# Editing a minibinder against TsaE

A phenylalanine on a loop is the landmark of this site on TsaE, the tRNA threonylcarbamoyladenosine biosynthesis protein from Candidatus Firestonebacteria. Nearby lie a strand and a helical patch mixing nonpolar and charged residues. All structures and binding effects here come from computation, not experiment.

Target sequence: MTILHKTNSQAETVKLGEVLGKTLKSGSIVALIGDLGAGKTYLTKGIVKGLGLKAAVRSPTFVIMNIYPGKMPVFHYDCYRLKDESEMEKLGYEEYFYGSGVTVIEWADRIPGIIPKTAVKVDFKIGKDNKREIRIRTNDKLQRTILRGLSI

Starting binder, 94 residues: SRSLEYAAYPYELFYRNNVLPGIPVGRQEVIDLLYMIIGFVAKSLGIPLNFAQKYKIAEELADEVLEVILNYDEEEGKRRALEIVRKKVEEYRN

Predicted starting complex, target first:
Amino acid sequence: MTILHKTNSQAETVKLGEVLGKTLKSGSIVALIGDLGAGKTYLTKGIVKGLGLKAAVRSPTFVIMNIYPGKMPVFHYDCYRLKDESEMEKLGYEEYFYGSGVTVIEWADRIPGIIPKTAVKVDFKIGKDNKREIRIRTNDKLQRTILRGLSI
Amino acid sequence: SRSLEYAAYPYELFYRNNVLPGIPVGRQEVIDLLYMIIGFVAKSLGIPLNFAQKYKIAEELADEVLEVILNYDEEEGKRRALEIVRKKVEEYRN
Repeated sequence: MTILHKTNSQAETVKLGEVLGKTLKSGSIVALIGDLGAGKTYLTKGIVKGLGLKAAVRSPTFVIMNIYPGKMPVFHYDCYRLKDESEMEKLGYEEYFYGSGVTVIEWADRIPGIIPKTAVKVDFKIGKDNKREIRIRTNDKLQRTILRGLSI
Repeated sequence: SRSLEYAAYPYELFYRNNVLPGIPVGRQEVIDLLYMIIGFVAKSLGIPLNFAQKYKIAEELADEVLEVILNYDEEEGKRRALEIVRKKVEEYRN
């Protein structure tokens, strides 16, 4: 199921991320796809907040993975600078994807063979007037929970 | 897909992406790097560590490994970082 969300500010994108984050559980994987500046890191800020973590979220473009510690930690990847999927194997991604935390992956379209079918997939487009079009692809139950959290 | 030969790869990628191009490197970036290295080393040694243990070790080693990153070339820095991590992880063997 795909639902389109439109956001008019960074704060609205963070709020969408917060609502999404409250739906996630241990082993959840969120795949983010979109151009530079489309709001991937702002959505991730929301997710970390929605999971109850207080870490400062920033893009891991150069360091590949940031960790936001807690009882259910967040592993925040940026695949932009990866040469190919084999580098993810060498980084041991399975320990993070299939462990006891939540994984958020920016530029996930660079590792399509590694992203599981059960991942929450989020596509970003930059619209007119600094608006963002954010498409969330996931199961119907999760979609209904997200919509309730937004009070649309 | 996890082996001791892979324990060095996070360091190599970090060095290539940050140190070689002159991107400023701070303590937090080293903590996140070390967490990955510790995971591989602990697995290679057969020493089970949970998230909190690995993150604590990463925090404890961060300043020492940051100094290594700043003062040694990639090959020597990698060797030193792996040995620092190996020694610390060995302390957790039961």

Binder helix 1 lies along target Phe62, Val63, Ile64, Glu87 and Leu91. Helix 2 crosses the target's Met65–Ile67 strand and reaches its Glu95 and Tyr96, while helix 3 covers target Ile67, Pro69, Pro73 and Phe75. Every edit is to the binder, and each mutant is built on the running best, initially the starting design.

## Mutant 1: p.Tyr9Phe + p.Phe40Asn

The predicted outcome for p.Tyr9Phe + p.Phe40Asn, against the starting design, is a wash, so neither edit is kept. Phe9 in helix 1 still lies against target Glu87, Lys90 and Leu91, but lacks the hydroxyl that bonded to Glu87. Asn40 in helix 2 trades nonpolar contact with target Leu91 and Gly92 for a hydrogen bond to the Lys90 backbone. Binder Lys43 also loses its salt bridge to target Glu95, while binder Arg16 gains a bond to the target's Arg81 backbone. These changes may cancel.

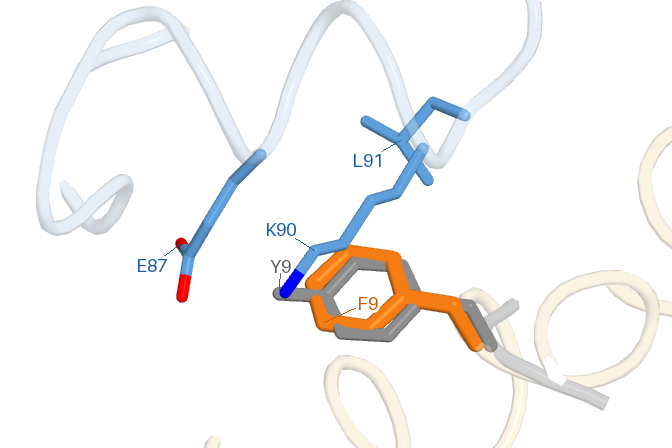
The p.Tyr9Phe edit beside target Glu87, Lys90 and Leu91, with the old side chain gray, the new one orange and target residues blue. Throughout, dashed lines are the polar contacts of just the one model drawn; the text follows the consensus of the predictions, so the two can differ.

## Mutant 2: p.Tyr6Gln + p.Lys43His + p.Phe51Tyr

The predicted affinity conferred by these edits trails that of the running best by a wide margin. Position 6 only grazes target Lys90 either way, but His43 forfeits the salt bridge to target Glu95. In helix 3, Phe51 nestles among target Ile67, Pro69, Pro73 and Phe75, whereas Tyr51 keeps only Pro73 and bonds to the Gly70 backbone. Since mutant 1 tolerates losing the same salt bridge, a hydroxyl displacing the ring from its nonpolar seat is the likelier problem.

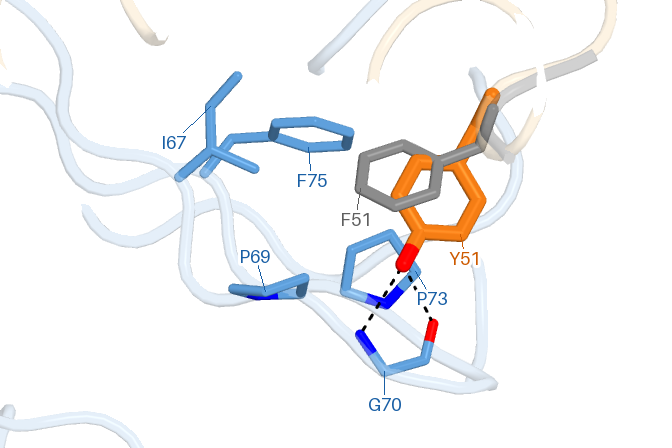
The p.Phe51Tyr edit with target Ile67, Pro69, Gly70, Pro73 and Phe75.

## Mutant 3: p.Glu29Ala + p.Met36His

When these helix 2 edits are applied, contact with the target is expected to weaken. Glu29 rests against target Val63, which the short Ala29 hardly reaches. His36 retains methionine's contact with target Met65 and adds a hydrogen bond to target Tyr96. That bond may not repay the lost reach at 29 or the cost of putting a polar ring in a greasy spot.

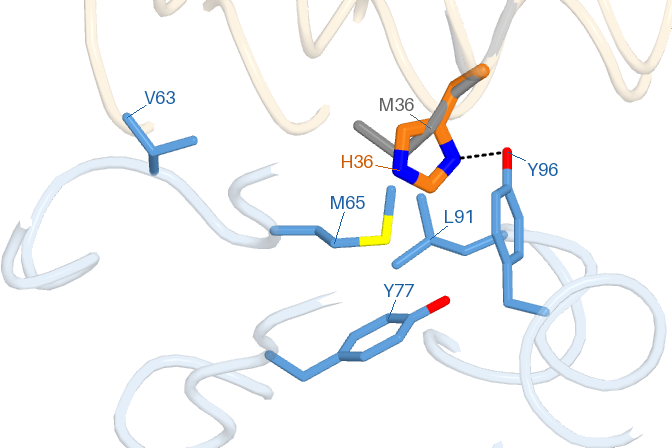
The p.Met36His edit with target Val63, Met65, Tyr77, Leu91 and Tyr96.

## Mutant 4: p.Ile23Pro + p.Tyr35Phe + p.Phe40Met

According to the prediction, this combination makes the binder much worse at holding the target. Pro23, in a loop, still touches target Phe62, and Phe35 in helix 2 keeps tyrosine's contacts with target Ile67, Phe75 and Tyr96. Met40 merely brushes target Lys90 and Leu91, but mutant 1 gives up the same ring without overall harm. The contacts leave this drop largely unexplained.

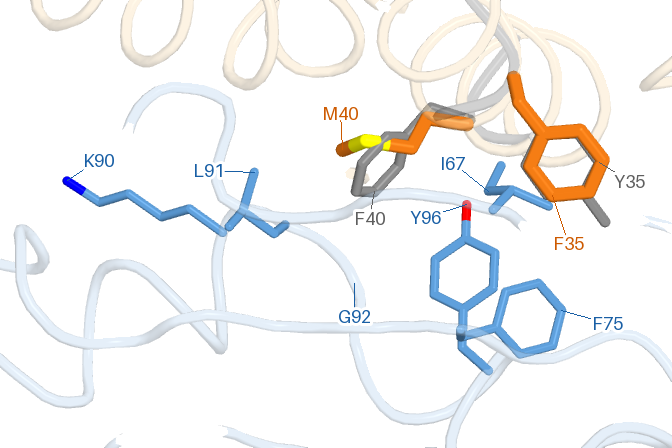
The p.Tyr35Phe and p.Phe40Met edits with target Ile67, Phe75, Lys90, Leu91, Gly92 and Tyr96.

## Mutant 5: p.Ser1Asn + p.Asn18Met

For p.Ser1Asn + p.Asn18Met, the computed binding verdict is neutral, and the starting design stays. Position 1 has no lasting target contact in either form. In helix 1, Met18 gives up asparagine's hydrogen bond to the target's Phe62 backbone and lies against both Phe62 and Val63, plausibly an even trade.

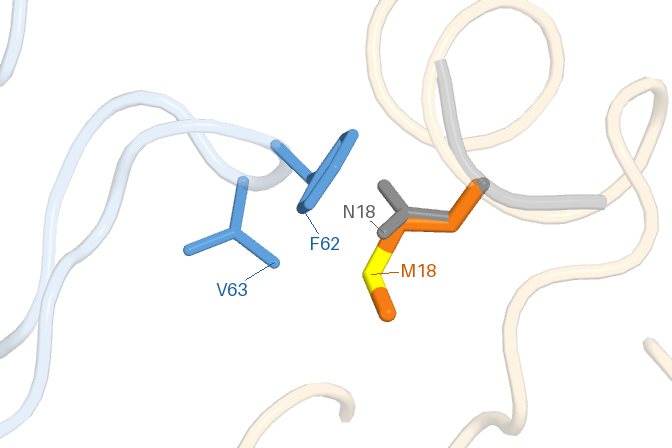
The p.Asn18Met edit with target Phe62 and Val63.

## Mutant 6: p.Pro21Arg + p.Gly39Gln

The predicted outcome for this pair is a gain, and both edits carry forward into the new running best. Neither original residue engages the target consistently. Arg21 in helix 1 now reaches target Phe62 and Arg81, and Gln39 in helix 2 meets target Glu95. Longer side chains seem to add enough contact to outweigh bringing two positive arginines together, though the credit cannot be divided between the edits.

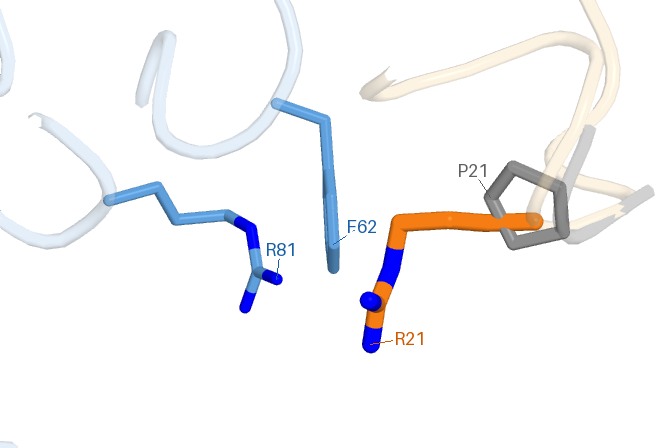
The p.Pro21Arg edit with target Phe62 and Arg81.

## Mutant 7: p.Tyr6Arg + p.Phe14Ala + p.Phe40Tyr

The modelled affinity from these edits roughly equals that of the running best, which stays in place. Arg6 only skims target Glu89 and Lys90. Ala14 touches target Phe62 instead of Val63, and Tyr40 remains against target Leu91 and Gly92 while adding a bond to the Gly92 backbone. Binder Asn17 gains bonds to the target's Thr61–Phe62 backbone as binder Asn18 and Arg21 release Phe62, so contacts seem mostly redistributed.

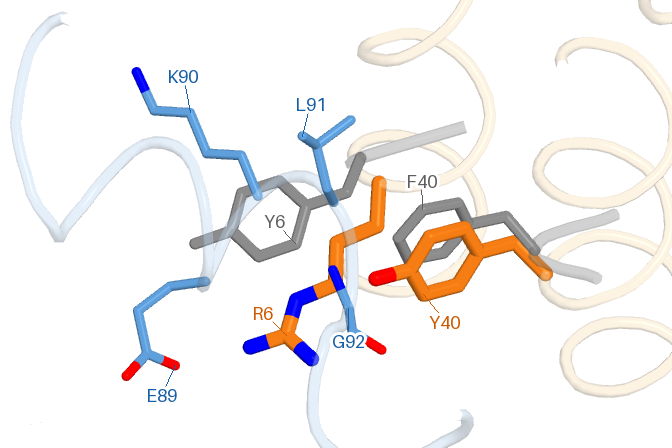
The p.Phe40Tyr and p.Tyr6Arg edits with target Glu89, Lys90, Leu91 and Gly92.

## Mutant 8: p.Arg16Pro + p.Glu29Phe + p.Tyr55Ser

With these edits applied, contact with the target is predicted to weaken sharply. The mutant cannot be placed reliably, so its new contacts are unknown. In the running best, Arg16 forms a salt bridge with target Glu87, Glu29 meets target Val63, and Tyr55 covers target Ile67 and Pro69. Proline could distort helix 1, phenylalanine could crowd helix 2, and serine removes a broad ring from helix 3.

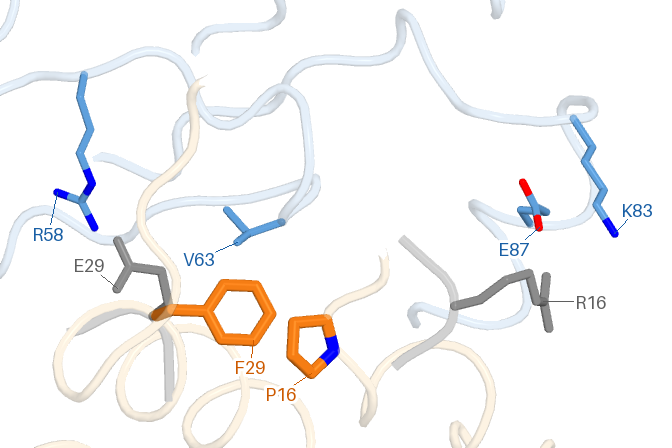
The p.Glu29Phe and p.Arg16Pro edits, laid onto the earlier design's pose, with target Arg58, Val63, Lys83 and Glu87.

## Mutant 9: p.Tyr9Ile + p.Asp32Ser + p.Met36Leu

The prediction has this set making the binder far worse at holding the target. Ile9 keeps target Lys90 but loses Glu87 and Leu91. In helix 2, Asp32 lies along target Asn66 and Ile67 and bonds to the Ile67 backbone, whereas Ser32 bonds to the Met65 backbone instead. Leu36 still meets target Met65 and adds Tyr96. Losing the ring at 9 and the strand contacts at 32 could both contribute.

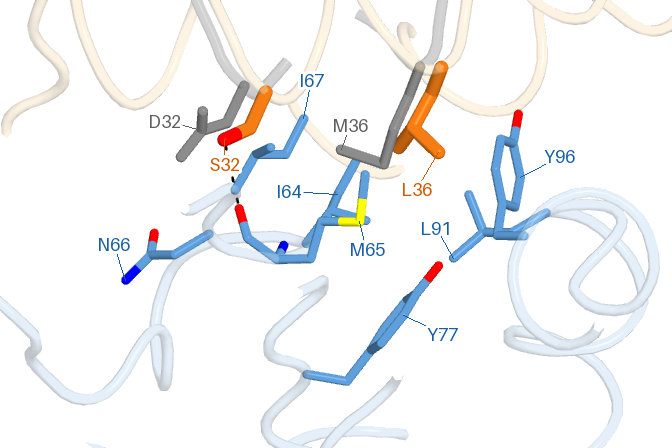
The p.Asp32Ser and p.Met36Leu edits with target Ile64, Met65, Asn66, Ile67, Tyr77, Leu91 and Tyr96.

## Mutant 10: p.Ile23Trp + p.Tyr35Ile

Looking at p.Ile23Trp + p.Tyr35Ile, the computed verdict is strongly unfavorable. Ile35 keeps target Ile67 but no longer reaches Tyr96. Trp23 still touches target Phe62, yet binder Asn18 and Arg21 lose their packing there, and binder Phe14 leaves target Val63. The bulky indole may be pushing its neighbors away.

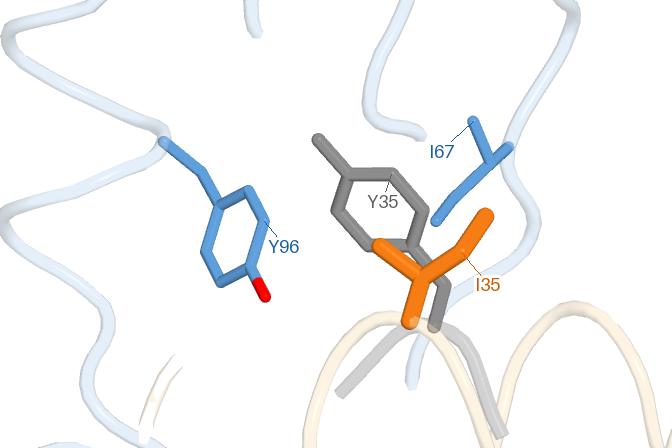
The p.Tyr35Ile edit with target Ile67 and Tyr96.

## Mutant 11: p.Asn18Ser + p.Tyr35Arg + p.Gln39Gly

Against the running best, the predicted outcome here is a large loss. Ser18 touches target Phe62 without the backbone bond, a bond mutant 5 manages without. Arg35 replaces ring contact with target Ile67 and Tyr96 by a hydrogen bond to the Ile67 backbone, and Gly39 abandons target Glu95. Helix 2 thus sheds contact surface, and glycine may also make it less stable.

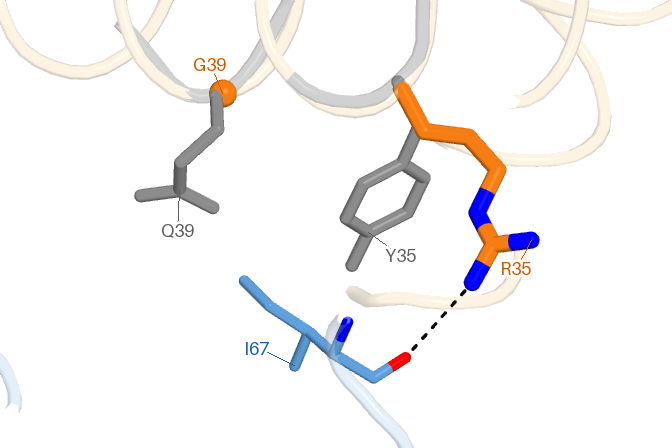
The p.Tyr35Arg and p.Gln39Gly edits with target Ile67, the old binder laid onto the new pose.

## Mutant 12: p.Tyr6Arg + p.Leu13Phe + p.Asn18Thr

The predicted affinity from these helix 1 edits exceeds that of the running best, and all are carried forward. Phe13 keeps leucine's contacts with target Ile64 and Leu91 and extends to Leu82 and Glu87. Arg6 now bonds to the target's Glu89 backbone. Thr18 only grazes target Phe62 and Val63, and binder Arg16 loses both its salt bridge to target Glu87 and its proximity to the positive target Lys83. Better filling by the ring at 13 is an attractive explanation, but no mutant isolates it.

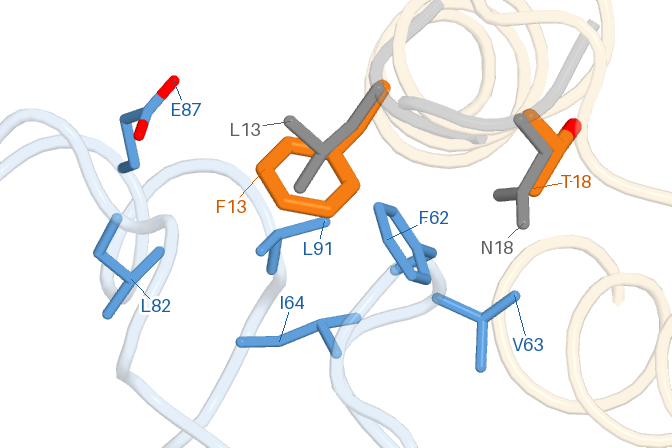
The p.Leu13Phe and p.Asn18Thr edits with target Phe62, Val63, Ile64, Leu82, Glu87 and Leu91.

## Mutant 13: p.Phe13Leu + p.Ile23Asn + p.Tyr35Asp

Once these edits are applied, modelled contact with the target weakens greatly. Leu13 retains only target Leu91, while Asn23 still touches target Phe62. Asp35 stays by target Ile67 and hydrogen-bonds to Tyr96, but puts a charge where a ring fitted. Leucine at 13 serves in earlier running bests, so the polar replacements probably share the blame.

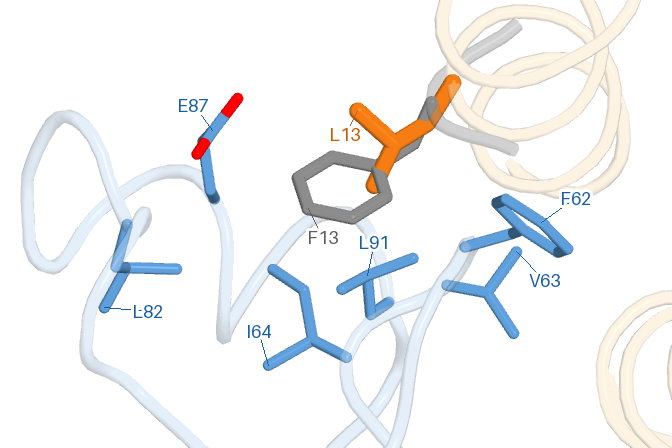
The p.Phe13Leu edit with target Phe62, Val63, Ile64, Leu82, Glu87 and Leu91.

## Mutant 14: p.Glu29Leu + p.Gln39Glu + p.Phe51Leu

According to the prediction, these edits leave the binder much worse at holding the target. Leu29 shifts from target Val63 to Phe62. Glu39 leaves target Glu95, perhaps repelled by its matching charge, and bonds to target Tyr96. Leu51 keeps only target Pro69 from the ring's former seat. Binder Asp32 also loses its bond to the target's Ile67 backbone, suggesting a wider slip along the strand.

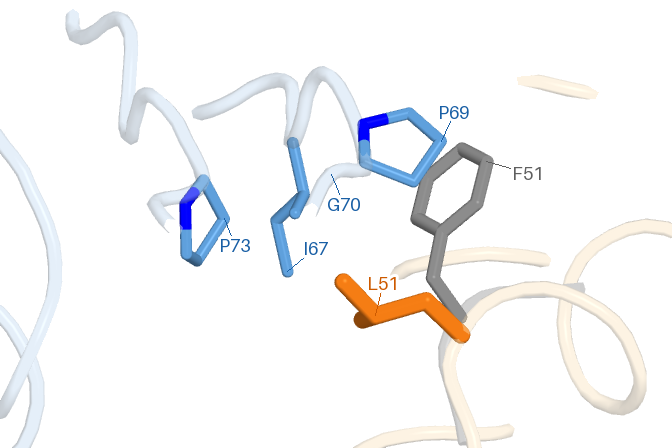
The p.Phe51Leu edit with target Ile67, Pro69, Gly70 and Pro73, the old binder laid onto the new pose.

## Mutant 15: p.Arg21Tyr + p.Phe51Leu + p.Tyr55Arg

For this combination, the computed binding verdict is heavily unfavorable. Tyr21 removes the like-charge pairing with target Arg81, hydrogen-bonds to it and touches target Phe62, which looks helpful. However, Leu51 holds only target Pro73 and Phe75, and Arg55 only Pro69. Both let go of target Ile67, as does binder Asp32, and uncovering that nonpolar side chain probably outweighs any benefit at 21.

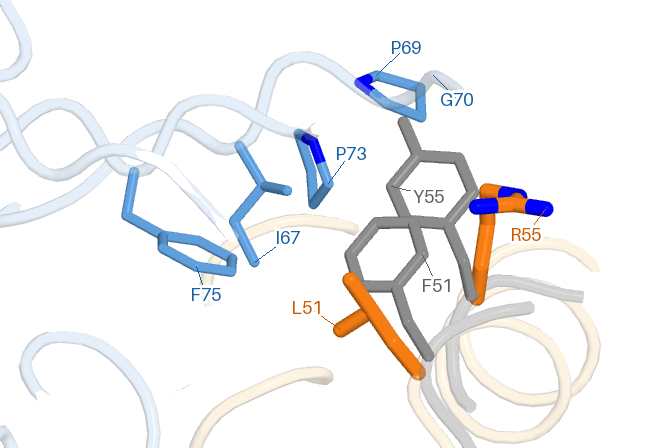
The p.Phe51Leu and p.Tyr55Arg edits with target Ile67, Pro69, Gly70, Pro73 and Phe75.

## What this target wants from a binder

The best design is mutant 12, which carries p.Tyr6Arg + p.Leu13Phe + p.Asn18Thr + p.Pro21Arg + p.Gly39Gln. It is predicted to bind better than the start, with a confidently modelled interface.

Final sequence: SRSLERAAYPYEFFYRNTVLRGIPVGRQEVIDLLYMIIQFVAKSLGIPLNFAQKYKIAEELADEVLEVILNYDEEEGKRRALEIVRKKVEEYRN

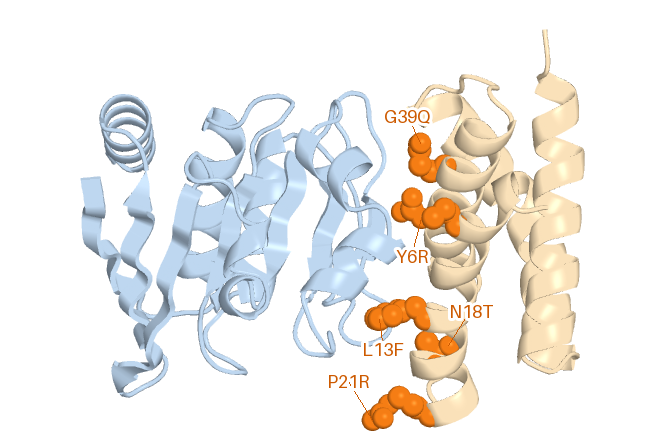
The whole final complex, with the target pale blue, the binder pale orange and side chains that differ from the start as orange spheres.

Because edits come in groups, the preferences at each position are inferences. The predictions favor aromatic cover around target Ile67, supplied by binder Tyr35, Phe51 and Tyr55, with binder Asp32 bonding to the strand backbone and Met36 against target Met65. Around target Leu91, they favor rings at binder positions 9 and 13, with Phe13 reaching toward target Leu82. Long polar side chains suit the edges: binder Arg6 by target Glu89, Arg21 by target Arg81 and Gln39 by target Glu95. Binder positions 14, 18 and 40 appear more forgiving.

Every mutant replacing binder Ile23 or Glu29 also fares worse, so the predictions favor keeping them beside target Phe62 and Val63. They disfavor proline within helix 1, glycine or a negative charge at 39, and smaller or more polar replacements for the rings around target Ile67, even when those bring a new hydrogen bond.